# Side-chain swaps in a nanobody against an SMI1/KNR4 family protein

The target was an SMI1/KNR4 family protein from Actinomycetes, or possibly one domain of it.

Target sequence: MHVEGAGVSVTWAATAPESGRFPAVERRSDITELAHHFHELRSRGRGYLEVGLPESEFPLLTLGFQGDRAVLHLFDDAEGVYLLGGDGIASAGDVVDIPIMDDLAAFSGDFVLAVDRAWAVLHTFIRTGAPGELGEWRKS

Starting nanobody, numbered sequentially: QVQLQESGGGLVQPGGSLRLSCAASGSSFRIFRMGWYRQPPGKQREWVATIFLESLRYYADSVKGRFAISRDNAKNTVYLQMNDLKPEDTAVYYCNARTRSGDSWGQGTQVTVSS

All structures and outcomes here are a model's predictions, plausible but untested by experiment.

## F29S/L56V

The binder's F29, in CDR1, lay against target E57, and its L56, in CDR2, against target V81. The mutant ranked far better and became the parent, the design on which further swaps were made. S29 hydrogen-bonded to E57, while V56 still touched V81. A hydroxyl plausibly suited the carboxylate more than a phenyl ring did, although this mutant alone could not separate the swaps.

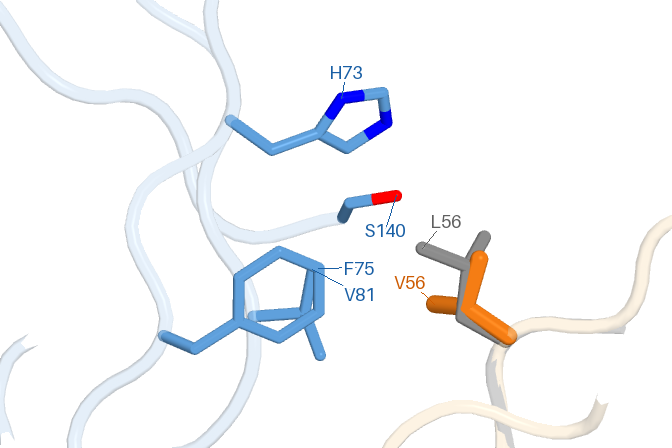
L56V near target F75 and V81, with the old side chain gray, the new one orange and target residues blue. The close-ups each come from a single predicted structure, whose polar contacts are dashed; the text follows the consensus of the predictions, so the two can differ.

## V56L

This swap restored leucine where the binder's V56 had touched target V81. It ranked better and was kept. L56 now reached target F75, perhaps thanks to its extra length. With only F29S remaining, the earlier gain could be traced to the serine.

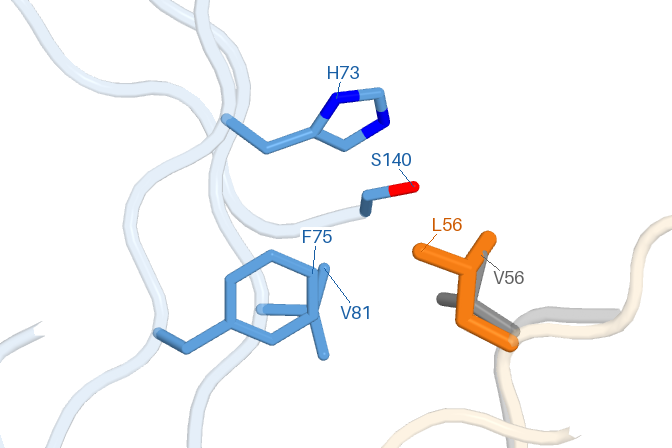
V56L beside target H73, F75 and V81.

## L56H/R100K

The binder's L56 rested on target F75, and R100, in CDR3, on target E57. Ranking better again, this mutant became the parent. H56 touched target V81 and hydrogen-bonded to target S140, and K100 stayed against E57, while binder Y58 lost its hydrogen bond to target H73. Histidine may have suited a partly polar site, but neither swap was tested alone.

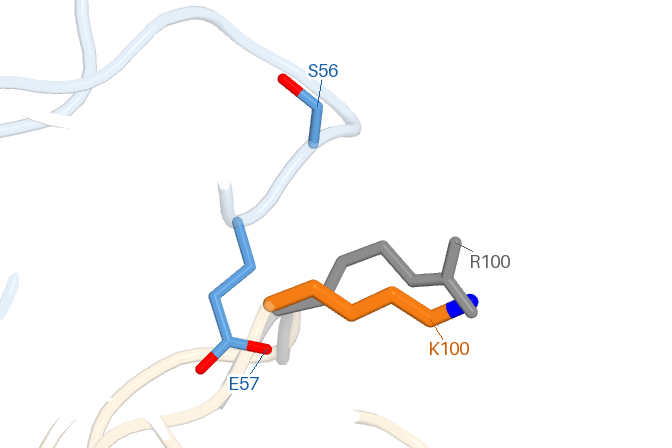
R100K beside target S56 and E57.

## F32L

In CDR1, the binder's F32 packed against target E50, F58, L60 and F75, and its backbone hydrogen-bonded to target E57. The mutant ranked about level with the parent and was not adopted. Leucine retained the F58, L60 and F75 contacts, suggesting that this patch needed hydrophobic bulk more than an aromatic ring.

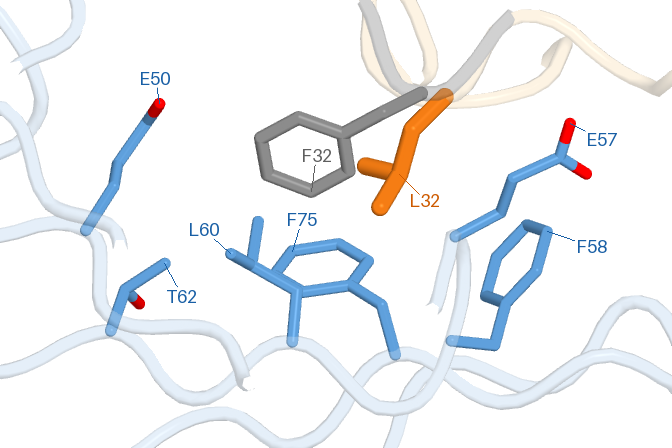
F32L among target F58, L60 and F75.

## F32L/G102K

The same swap on the hydrophobic patch was paired with one at binder G102, a CDR3 residue that grazed target E26. The result ranked far worse, with no reliable binding pose. Since F32L alone had been neutral, suspicion fell on G102K. Despite the nearby acid, the loop may have needed glycine's small size or flexibility.

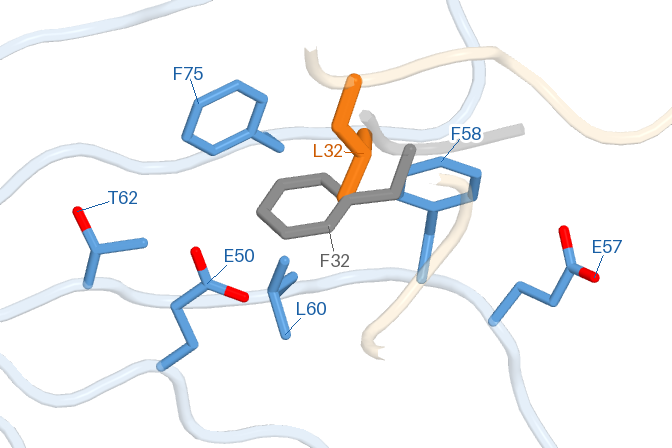
F32L with target E57, F58, L60 and F75.

## F52Y/N96I

The binder's F52, in CDR2, sat against target F75, I100 and M101, while N96, in CDR3, only brushed target A24. The ranking hardly moved, and the parent stayed. Y52 kept F75 and hydrogen-bonded to target Y48 and E50 but left I100 and M101; I96 remained marginal. The polar gains may have offset the lost packing.

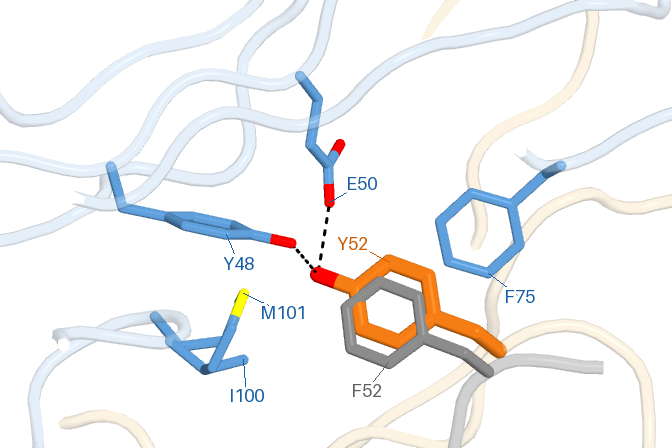
F52Y amid target Y48, E50, F75, I100 and M101.

## T50I

The binder's T50, in CDR2, touched target M101. With isoleucine there, the mutant ranked far worse and could not be placed confidently on the target. Although methionine is a natural partner for hydrophobic groups, the larger side chain may have crowded the site, or the hydroxyl may have supported the binder's own structure.

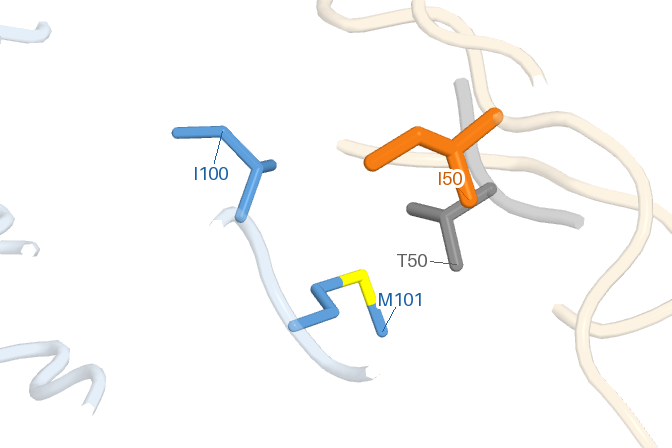
T50I next to target I100 and M101.

## R33K/T99W

In CDR1, the binder's R33 lay on target F22 and formed a salt bridge with target E50; T99, in CDR3, scarcely reached target E57. This pair ranked far worse. K33 preserved the salt bridge but lost F22, binder Y37 lost its hydrogen bond to the F22 backbone, and W99 added little contact. Arginine's flat guanidinium group may have mattered beyond its charge, though the tryptophan could also have been responsible.

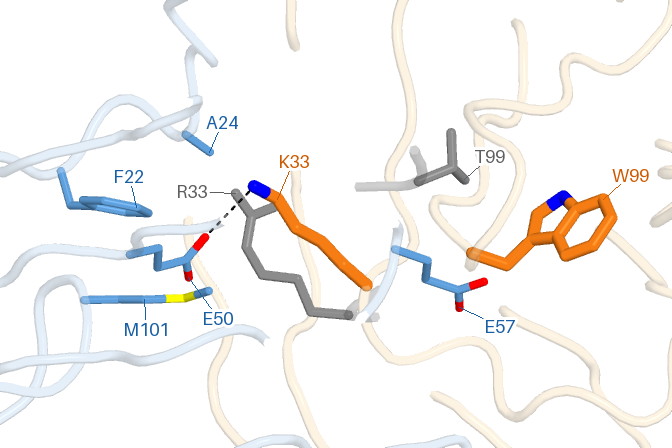
R33K/T99W with target F22, E50 and E57.

## D103Y

The binder's D103, in CDR3, touched target A24 and hydrogen-bonded to the backbone of target E26. Tyrosine ranked worse. It packed on target A13, A24 and E26 and hydrogen-bonded to target E50, but the backbone bond disappeared, as did binder R30's contacts with target F58 and D77. The ring may have made room for itself at CDR1's expense.

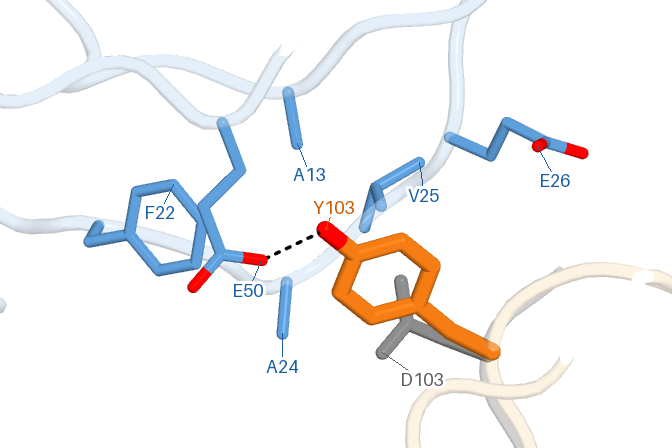
D103Y near target A13, A24, E26 and E50.

## F52H/D103T

These swaps replaced binder F52, on target F75, I100 and M101, and binder D103, bonded to the target's E26 backbone. The mutant ranked far worse, and no dependable pose emerged. Histidine may have been too polar for that patch, or threonine unable to keep the bond.

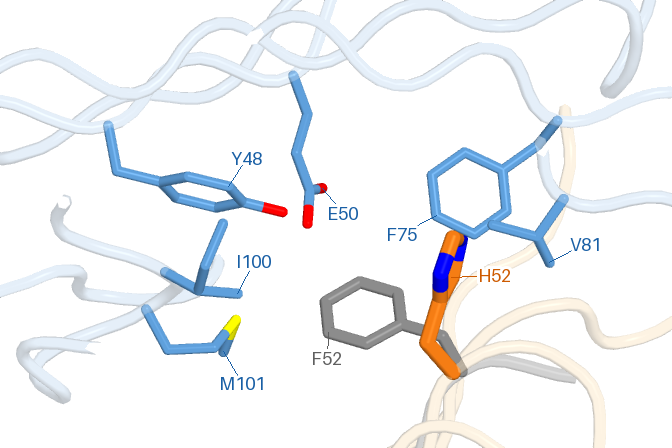
F52H, overlaid on the parent's pose, near target F75, I100 and M101.

## R30N/I31K

In CDR1, binder R30 lay against target F58 and hydrogen-bonded to the backbone of target D77, whereas I31 barely met target E57. A far worse ranking followed, with the complex left uncertain. Asparagine probably lacked arginine's reach, though lysine might also have unsettled the loop.

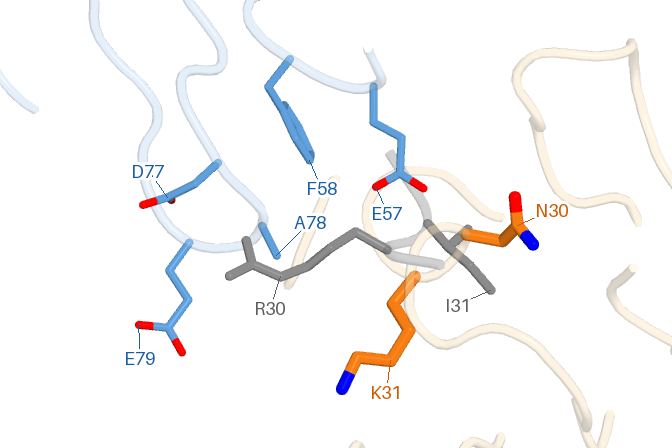
R30N/I31K near target E57, F58 and D77.

## F52V/R98W

Binder F52 covered target F75, I100 and M101, and R98, in CDR3, formed salt bridges with target E26 and E50. The mutant ranked far worse and had no convincing pose. Either shrinking the hydrophobic contact or putting a bulky, neutral ring between the acids could explain this.

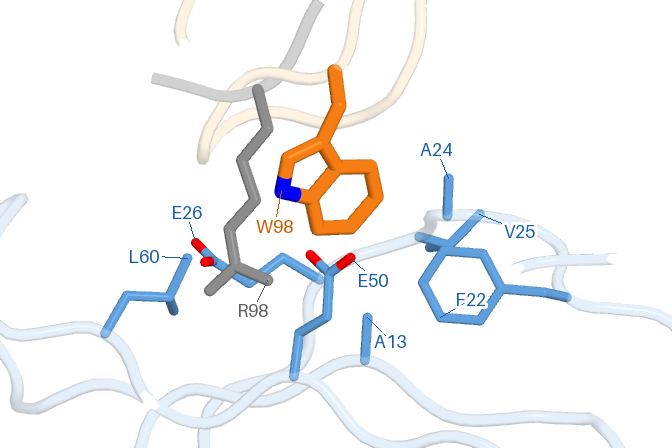
R98W beside target E26, E50 and L60.

## I31L/Y58F

Binder I31 lay at the fringe of target E57, and Y58, in CDR2, packed on target I100 and A105. Conservative as both swaps were, the mutant ranked far worse, with no trustworthy placement. The contacts did not explain this, since Y58 had no hydrogen bond to the target in the parent.

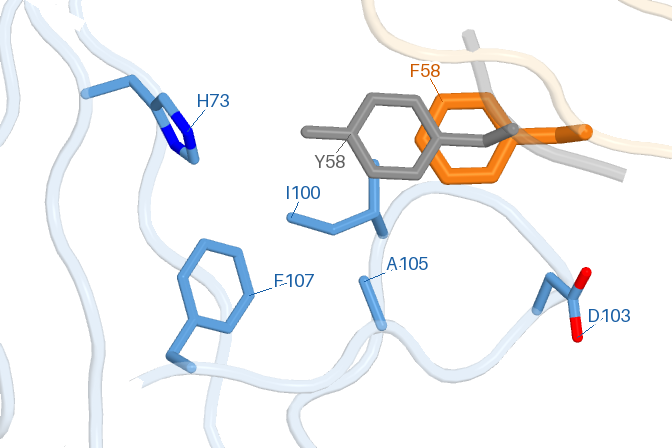
Y58F near target H73, I100, A105 and F107.

## R33P/D103Y

Binder R33 engaged target F22 and E50, while binder D103 met target A24 and E26. This combination ranked far worse and yielded no settled pose. D103Y alone had cost less, so proline likely deepened the loss by removing the salt bridge and constraining the backbone.

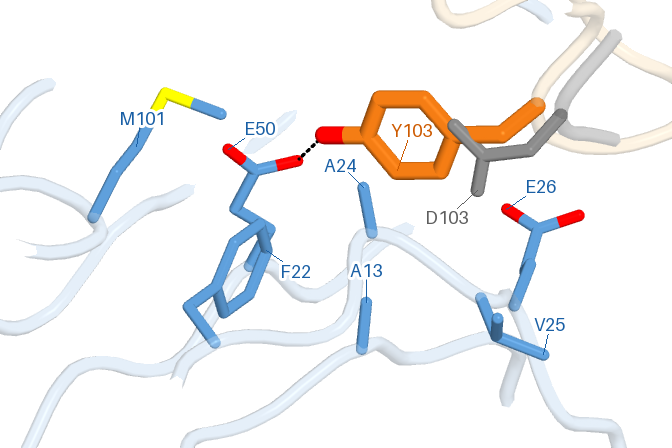
D103Y with target A24, E26 and E50.

## R33N/E54Y

Here binder R33, the partner of target F22 and E50, was swapped along with E54, a CDR2 residue with no lasting target contact. The mutant ranked far worse, its pose unresolved. Loss of arginine's charge and reach was the likelier cause, although R33 was never changed alone.

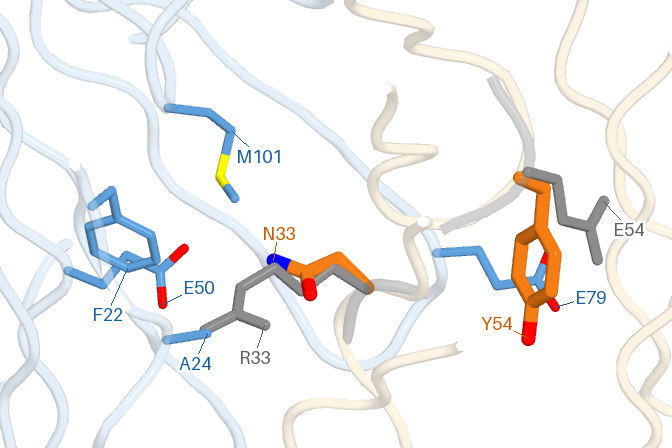
R33N/E54Y, overlaid on the parent's pose, with target F22, E50 and E79.

## R98K

The binder's R98 bridged target E26 and E50. Lysine left the ranking essentially unchanged and was not carried forward. K98 paired only with E26, suggesting that the E50 bridge was dispensable here, perhaps because binder R33 also served that acid.

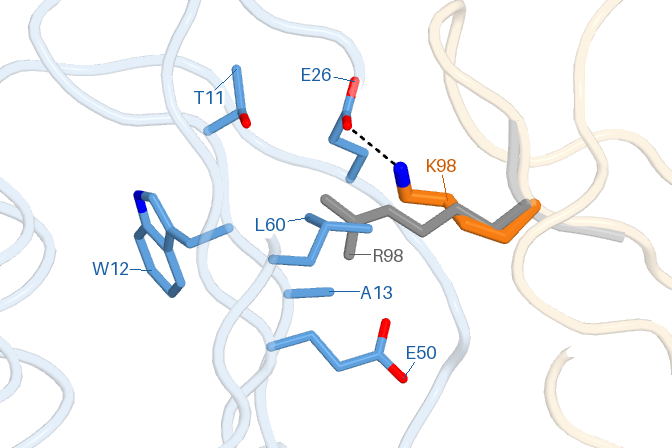
R98K near target E26 and E50.

## What the predictions favored

The best design was F29S/L56H/R100K, which ranked far better than the start and had a confidently predicted interface.

Final sequence: QVQLQESGGGLVQPGGSLRLSCAASGSSSRIFRMGWYRQPPGKQREWVATIFLESHRYYADSVKGRFAISRDNAKNTVYLQMNDLKPEDTAVYYCNARTKSGDSWGQGTQVTVSS

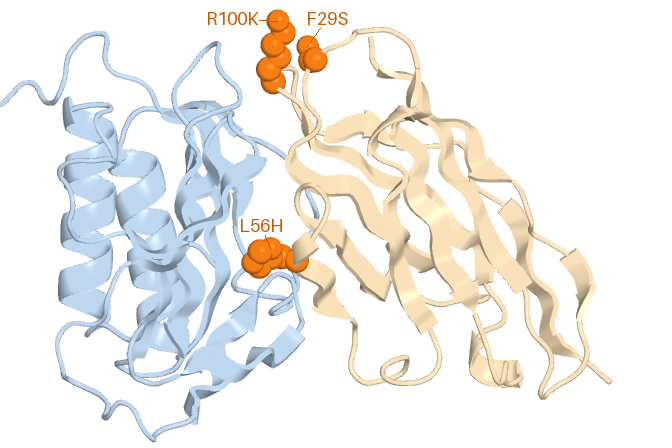
The final complex, with the target pale blue, the binder pale orange and side chains differing from the start as orange spheres.

The predictions favored hydrophobic cover for the target's F58, L60, F75, I100 and M101, supplied largely by binder F32, F52, L53 and Y58. Leucine was tolerated at binder position 32, as was tyrosine at 52 alongside N96I. Target E26 and E50 were best met by positive side chains, with arginine at binder position 33 and arginine or lysine at 98.

At the edges, the clearest gain came from a small polar serine at binder position 29, near target E57. The best design also carried H56 and K100, and kept R30 and D103 hydrogen-bonded to the target's backbone.

The predictions argued against isoleucine at binder position 50, tyrosine at 103 and probably lysine at 102. Mutants that replaced R30, R33 or Y58, changed I31, or shrank F52 all ranked far worse, although accompanying swaps left the individual blame uncertain.